# Editing a minibinder against the molybdopterin synthase catalytic subunit

A tryptophan on a β-strand, in the company of a loop phenylalanine, a proline and several glutamates, marked this site on the catalytic subunit of molybdopterin synthase. The binder was a helical protein of 90 residues that initially met the site with its first and fourth helices. All structures and binding outcomes here were computed, not measured.

Target sequence: MIQLTYQQLDPEKTTALVRKDSNGAVVTFLGTTRDSFEGRQVITLEYEAFEEMAVKKLEEIREELKAEFQIEDIAIAHRIGAVPIGEISLVVAVASPHRVAAFQACHKAVDRLKETVPIWKKEIYQDGSRWVACEDHEFEPHHGTALPTQGS

Starting binder: GMTFEELKKKLHSLEAKVAKVKKPEDARILLKEAEELLEIAKKMLNNEESFKSVKEELSALNPKEVRIKLKKAIWPIEFLIEKLEKVINQ

Backbone model:
């Protein structure tokens, strides 16, 4: 299942779509908003998408990873529009007979999504009495690829 | 030169026009617009001076992140060109 929606995401529902008795593992990743970035207080995220191509790219990622890792199912749901602080913007659920493949496929799904899917993120900040829009920072220093001693 | 924000704005405007196009002659006009925008976006990615200008505009992003943003804009332009070519060749 691929879902691009303006509605609030339900990770439990998305995870349930990939579960079968043949699976030994299910991995679910939640992309969430946080309230601070580079010392500036984020009020909300706004996701813009080239929707037709975003859905097509997500389906391509799903098909590629199922073949590459022999995954039984992958579900990807991405929220677009305004996503308030603490809410979920992305759910990736992967089901597999074995946990290593499920973790690997989930990790690659998130990386490929952020690198190739035409969804752009803006962080909205409060500056005095008005809102200020800014481009997203998807590959910031504390991204999950460099833990925990990454300096710079 | 064009900024990255101007590129995105032109891309969204082009997308809206392409969604409505039905006649080959209208599609040919839009195809010229799309091809010009694609050349600008590719120059931002591949030309050192143009890339440096985009990097300065997007100063909070490292070079890898800037390249990703540019690639995510280029691919939709290429998709719109493909759609326009189908309208022209029907």

Each variant was made from the best design so far, called the parent, and all edits were to the binder.

1. Glu5 to Gly in helix 1 came with Glu65 to Tyr and Leu80 to Arg in helix 4. Glu5 lay near the target's Glu135, and Leu80 rested on its Phe50. Glu65, close to target Glu140, touched Phe139 and hydrogen-bonded to its backbone. The edits were expected to weaken binding greatly and were dropped. No reliable pose emerged, and no single edit could be blamed.

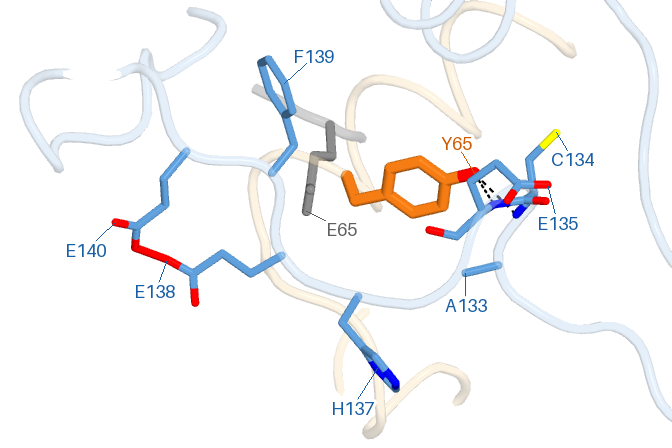
Glu65 to Tyr near target Glu135, Phe139 and Glu140, with the old side chain gray, the new one orange and target residues blue. Throughout, dashed lines are the polar contacts of just the one model drawn; the discussion ignores those that don't recur across predictions.

2. Lys72 to Arg, Ala73 to Leu and Lys83 to Ala all fell in helix 4. Lys72 hydrogen-bonded to the target backbone at Lys114, Val117 and Ile119, Ala73 grazed target Trp120, and Lys83 paired with target Glu52. Versus the parent, this variant was predicted to be a much weaker binder. It could not be placed with confidence, so the cause stayed unresolved.

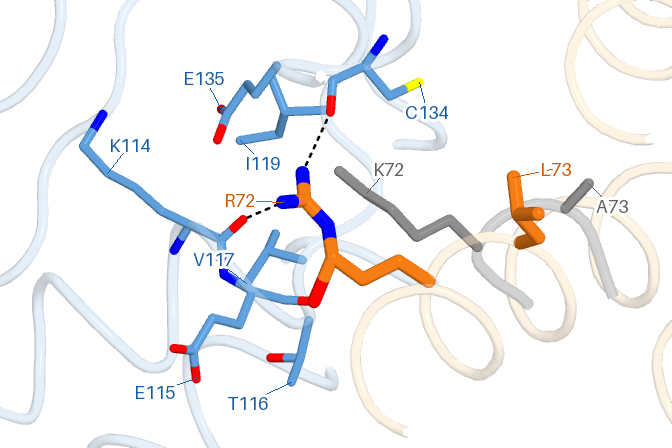
Lys72 to Arg and Ala73 to Leu, with target Lys114, Val117 and Ile119.

3. Lys8 to Arg in helix 1 accompanied Ile68 to Glu and Phe79 to Ala in helix 4. Lys8 formed a salt bridge with target Glu48 and leaned on Trp120. Ile68 touched target Glu115 and Phe139, while Phe79 covered target Phe50, Glu52 and Met53. The predicted change in binding was a large decrease, with no dependable pose. Repulsion between the new Glu68 and target Glu115 was one possible contributor.

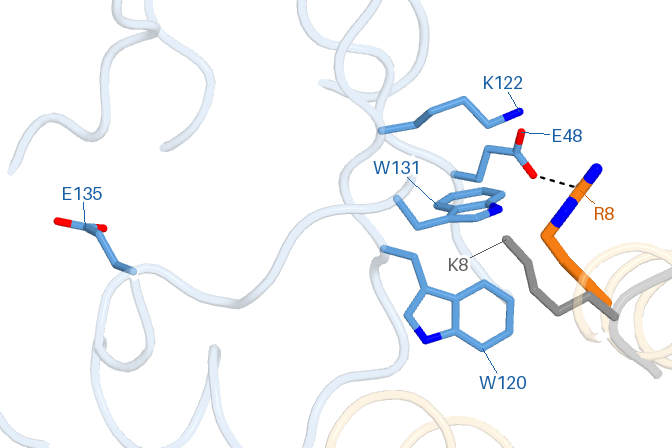
Lys8 to Arg beside target Glu48, Trp120 and Lys122.

4. Lys72 to Arg was made alone. Besides its backbone hydrogen bonds, the lysine lay against target Glu115, Val117, Pro118 and Trp120. Compared with the parent, the edit was predicted to reduce affinity. The pose was uncertain, but since the charge was unchanged, the broader guanidinium group probably fitted this niche poorly.

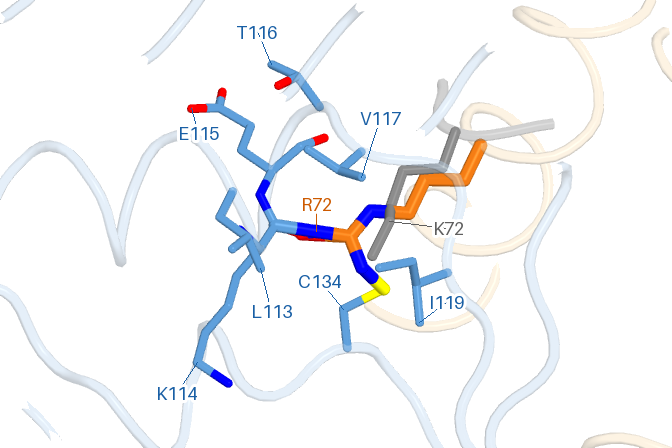
Lys72 to Arg among target Lys114, Glu115, Val117 and Ile119.

5. Ile68 to Met, Ala73 to Ile and Trp75 to Ser altered helix 4. On the target, the old residues respectively touched Glu115 and Phe139, brushed Trp120, and lay across Met53 and Lys57. The variant's modelled binding fell short of the parent's, and no convincing placement was found. Lost tryptophan packing or crowding at position 73 might have contributed, but the edits were not separated.

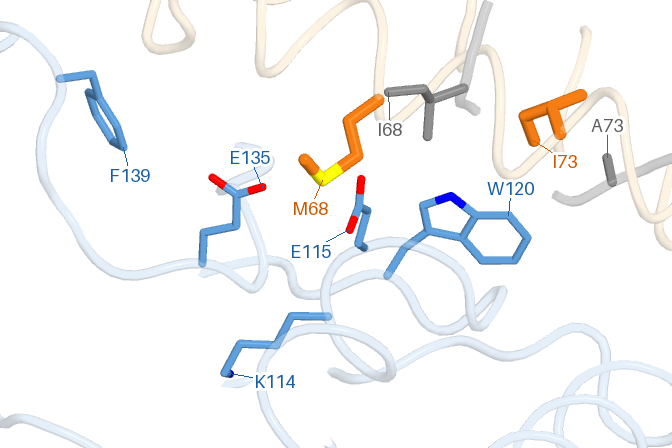
Ile68 to Met and Ala73 to Ile, with target Glu115, Trp120 and Phe139.

6. Trp75 to Asp replaced the ring lying on target Met53 and Lys57 with a small acid. The edit was expected to leave binding about as it was, so the parent stayed. Asp75 formed a salt bridge with target Lys57, which plausibly made up for the lost packing.

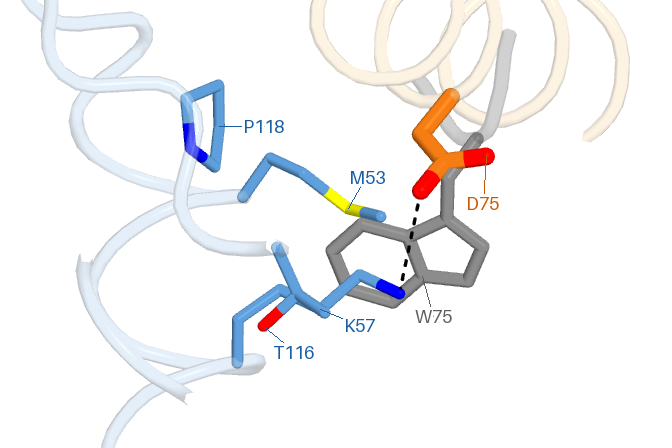
Trp75 to Asp beside target Met53 and Lys57.

7. Trp75 to Ile exchanged the same ring, over target Met53 and Lys57, for a branched aliphatic group. Against the parent, this variant was predicted to be the weaker binder. There was no trustworthy pose to inspect, but isoleucine presumably supplied neither the indole's broad surface nor a compensating charge.

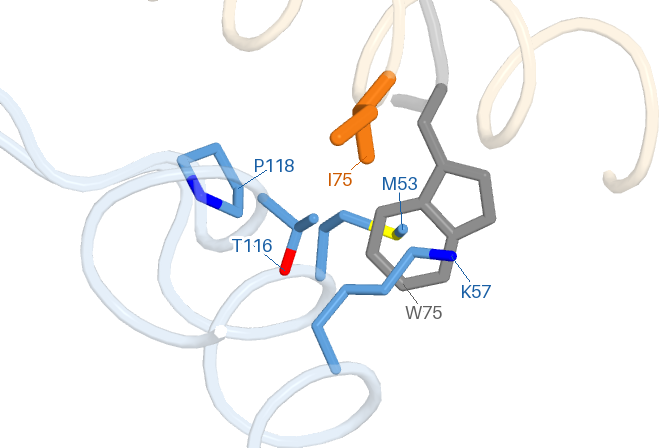
Trp75 to Ile with target Met53, Lys57 and Pro118.

8. Phe4 to Glu changed a helix 1 residue that had no persistent contact with the target. The computed effect was a decrease in binding, and the pose became uncertain. Contacts did not explain this, although the phenylalanine may have supported the binder's own fold.

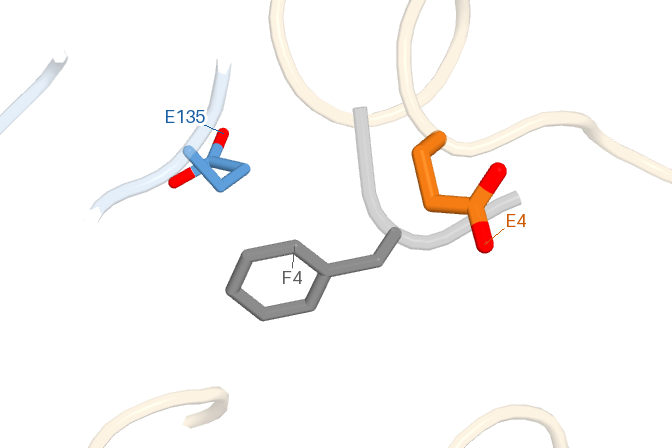
Phe4 to Glu, laid onto the parent's pose, with target Glu135.

9. Glu15 to Asp shortened a helix 1 side chain resting on target Phe50. It was predicted to roughly preserve affinity and was not kept. Aspartate still reached Phe50, suggesting that the extra methylene mattered little.

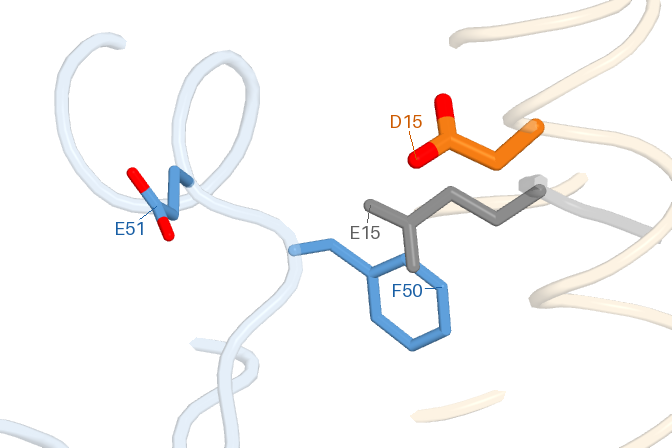
Glu15 to Asp beside target Phe50 and Glu51.

10. Lys69 to Tyr replaced a helix 4 residue that formed a salt bridge with target Glu135. In predicted binding, this variant far outperformed the parent, and it took the parent's place. Tyr69 lay against target Trp120 and Trp131, hydrogen-bonded through its own backbone to Trp120, and bonded to the target backbone at Lys121 and Val132. Binder Lys8 also gained contact with Trp131, while Lys72 lost its packing against target Glu115, and Trp75 against target Lys57. The likely advantage was a ring that could cover the tryptophans while holding a hydroxyl within reach of the target's main chain.

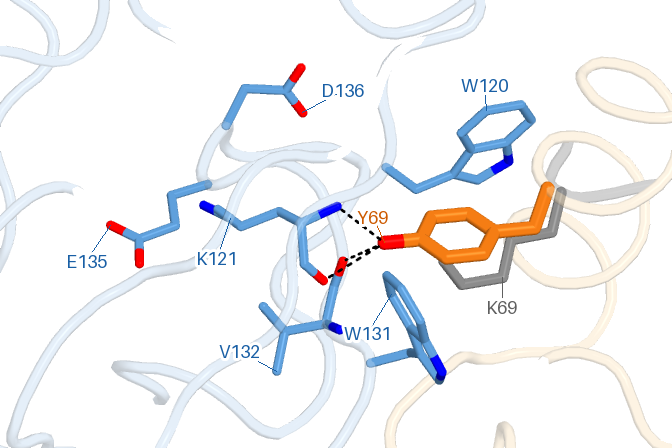
Lys69 to Tyr among target Trp120, Lys121, Trp131, Val132 and Glu135.

11. Glu5 to Asp, His12 to Phe and Lys72 to Leu came together. In the new parent, Glu5 paired with target Lys122, touched Trp131 and sat near Glu48. His12, also in helix 1, skimmed target Glu48 and Ala49, and Lys72 retained its bonds to the target backbone. The edits were expected to improve binding, and all were carried forward. Asp5 stayed near Glu48 but lost the salt bridge, Phe12 settled on target Ala49 and Phe50, and Leu72 nestled against target Thr116, Val117, Pro118 and Trp120. Nonpolar packing may have outweighed the lost polar bonds, since burying a charge is costly, but no edit could be credited individually.

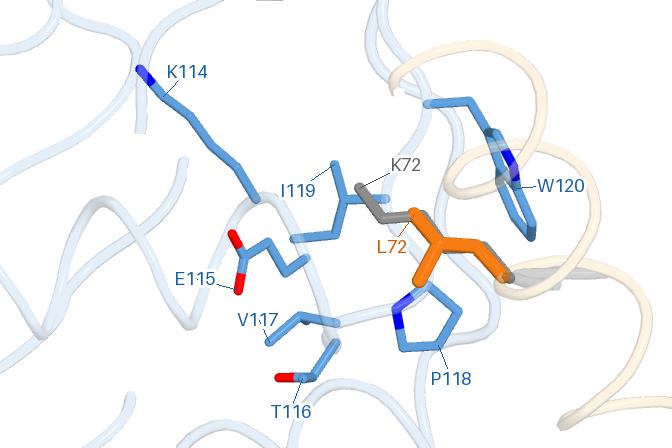
Lys72 to Leu with target Thr116, Val117, Pro118 and Trp120.

12. Ala19 to Glu added a charge at a helix 1 position with no lasting target contact. Versus the parent, the variant was modelled as about an equally good binder and was set aside. The glutamate found no steady partner either, probably because it lay outside the interface.

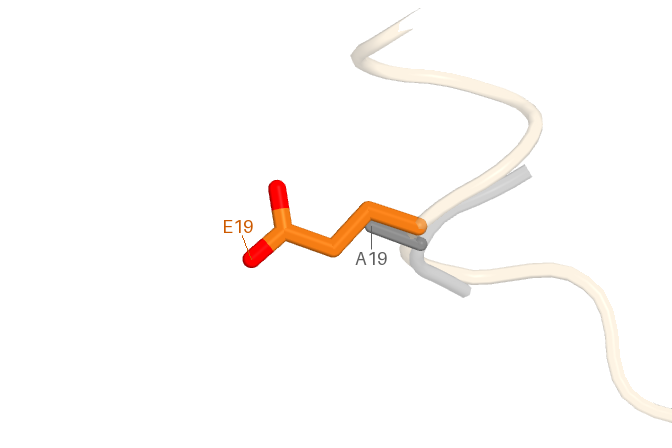
Ala19 to Glu, with no target residue close enough to be drawn.

13. Lys8 to Met changed the residue that paired with target Glu48 and lay along Trp120 and Trp131. The predicted change in binding was an increase, and this variant became the parent. Met8 gave up the salt bridge but kept both tryptophan contacts. Binder Asp5 gained a hydrogen bond to target Trp131, Tyr69 packed against target Val132, and Phe12 met target Trp120 as binder Phe4 left it. A flexible, uncharged chain seemed to suit this aromatic surface better than lysine did.

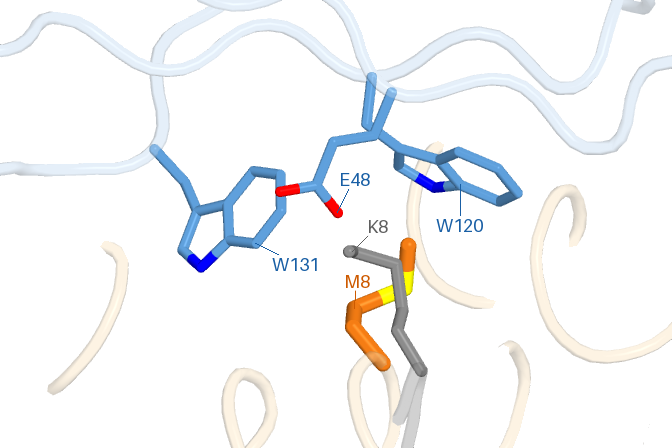
Lys8 to Met beside target Glu48, Trp120 and Trp131.

14. Phe79 to Ala, this time alone, removed the ring covering target Phe50, Glu52 and Met53. Compared with the parent, it was predicted to leave affinity much the same, and it was not adopted. Ala79 only brushed Met53, so the ring apparently contributed less than its contacts suggested, at least in this parent.

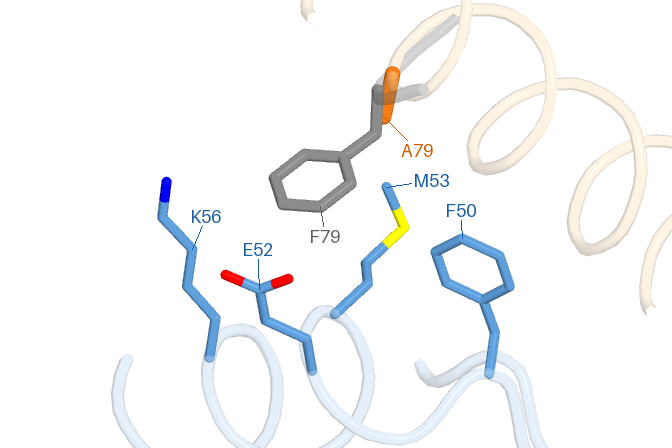
Phe79 to Ala with target Phe50, Glu52 and Met53.

15. Trp75 to Glu replaced a ring that by now rested on target Met53 and Thr116. The variant's computed binding roughly paralleled that of the parent, which was retained. Glu75 kept contact with Met53 and formed a salt bridge with target Lys57, probably a trade like the one aspartate had made.

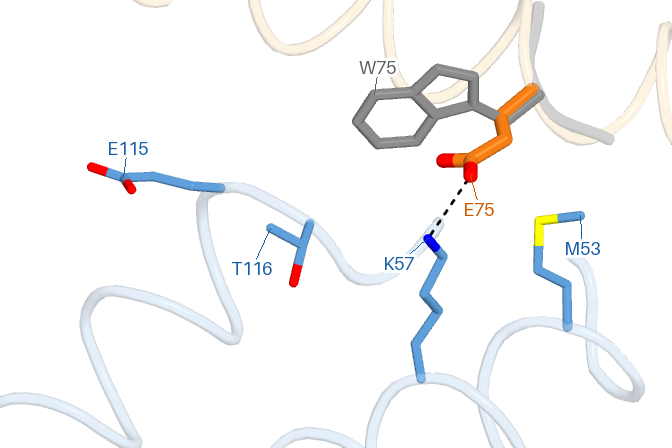
Trp75 to Glu near target Met53, Lys57 and Thr116.

The best design was variant 13, predicted to bind far better than the start and modelled with a confident interface. It carried Glu5 to Asp, Lys8 to Met, His12 to Phe, Lys69 to Tyr and Lys72 to Leu.

Final binder: GMTFDELMKKLFSLEAKVAKVKKPEDARILLKEAEELLEIAKKMLNNEESFKSVKEELSALNPKEVRIYLKLAIWPIEFLIEKLEKVINQ

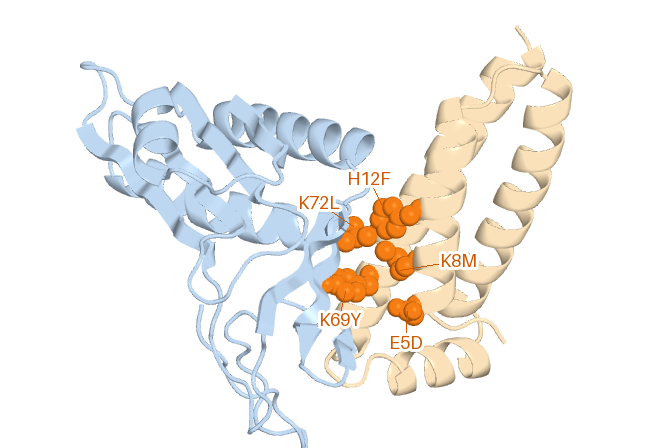
The final complex, with the target pale blue, the binder pale orange and the side chains that differ from the start as orange spheres.

The predictions favored a binder that covered the target's Trp120 and Trp131 with uncharged side chains, even at the cost of salt bridges. The clearest preferences were tyrosine at binder position 69, combining aromatic packing with hydrogen bonds to the target backbone, and methionine at 8. Phenylalanine at 12 and leucine at 72 extended that nonpolar surface, though they were supported only as a group with aspartate at 5.

Other binder positions were more forgiving. Position 75 accepted tryptophan or an acid able to reach target Lys57, 15 took either acid, 19 tolerated glutamate, and 79 could shrink to alanine in the final background. Leu80 on target Phe50, Ile68 on target Glu115 and Lys83 paired with target Glu52 all persisted but were never edited alone. The predictions argued against isoleucine at 75, arginine at 72 and glutamate at 4, each of which was expected to weaken the starting binder on its own.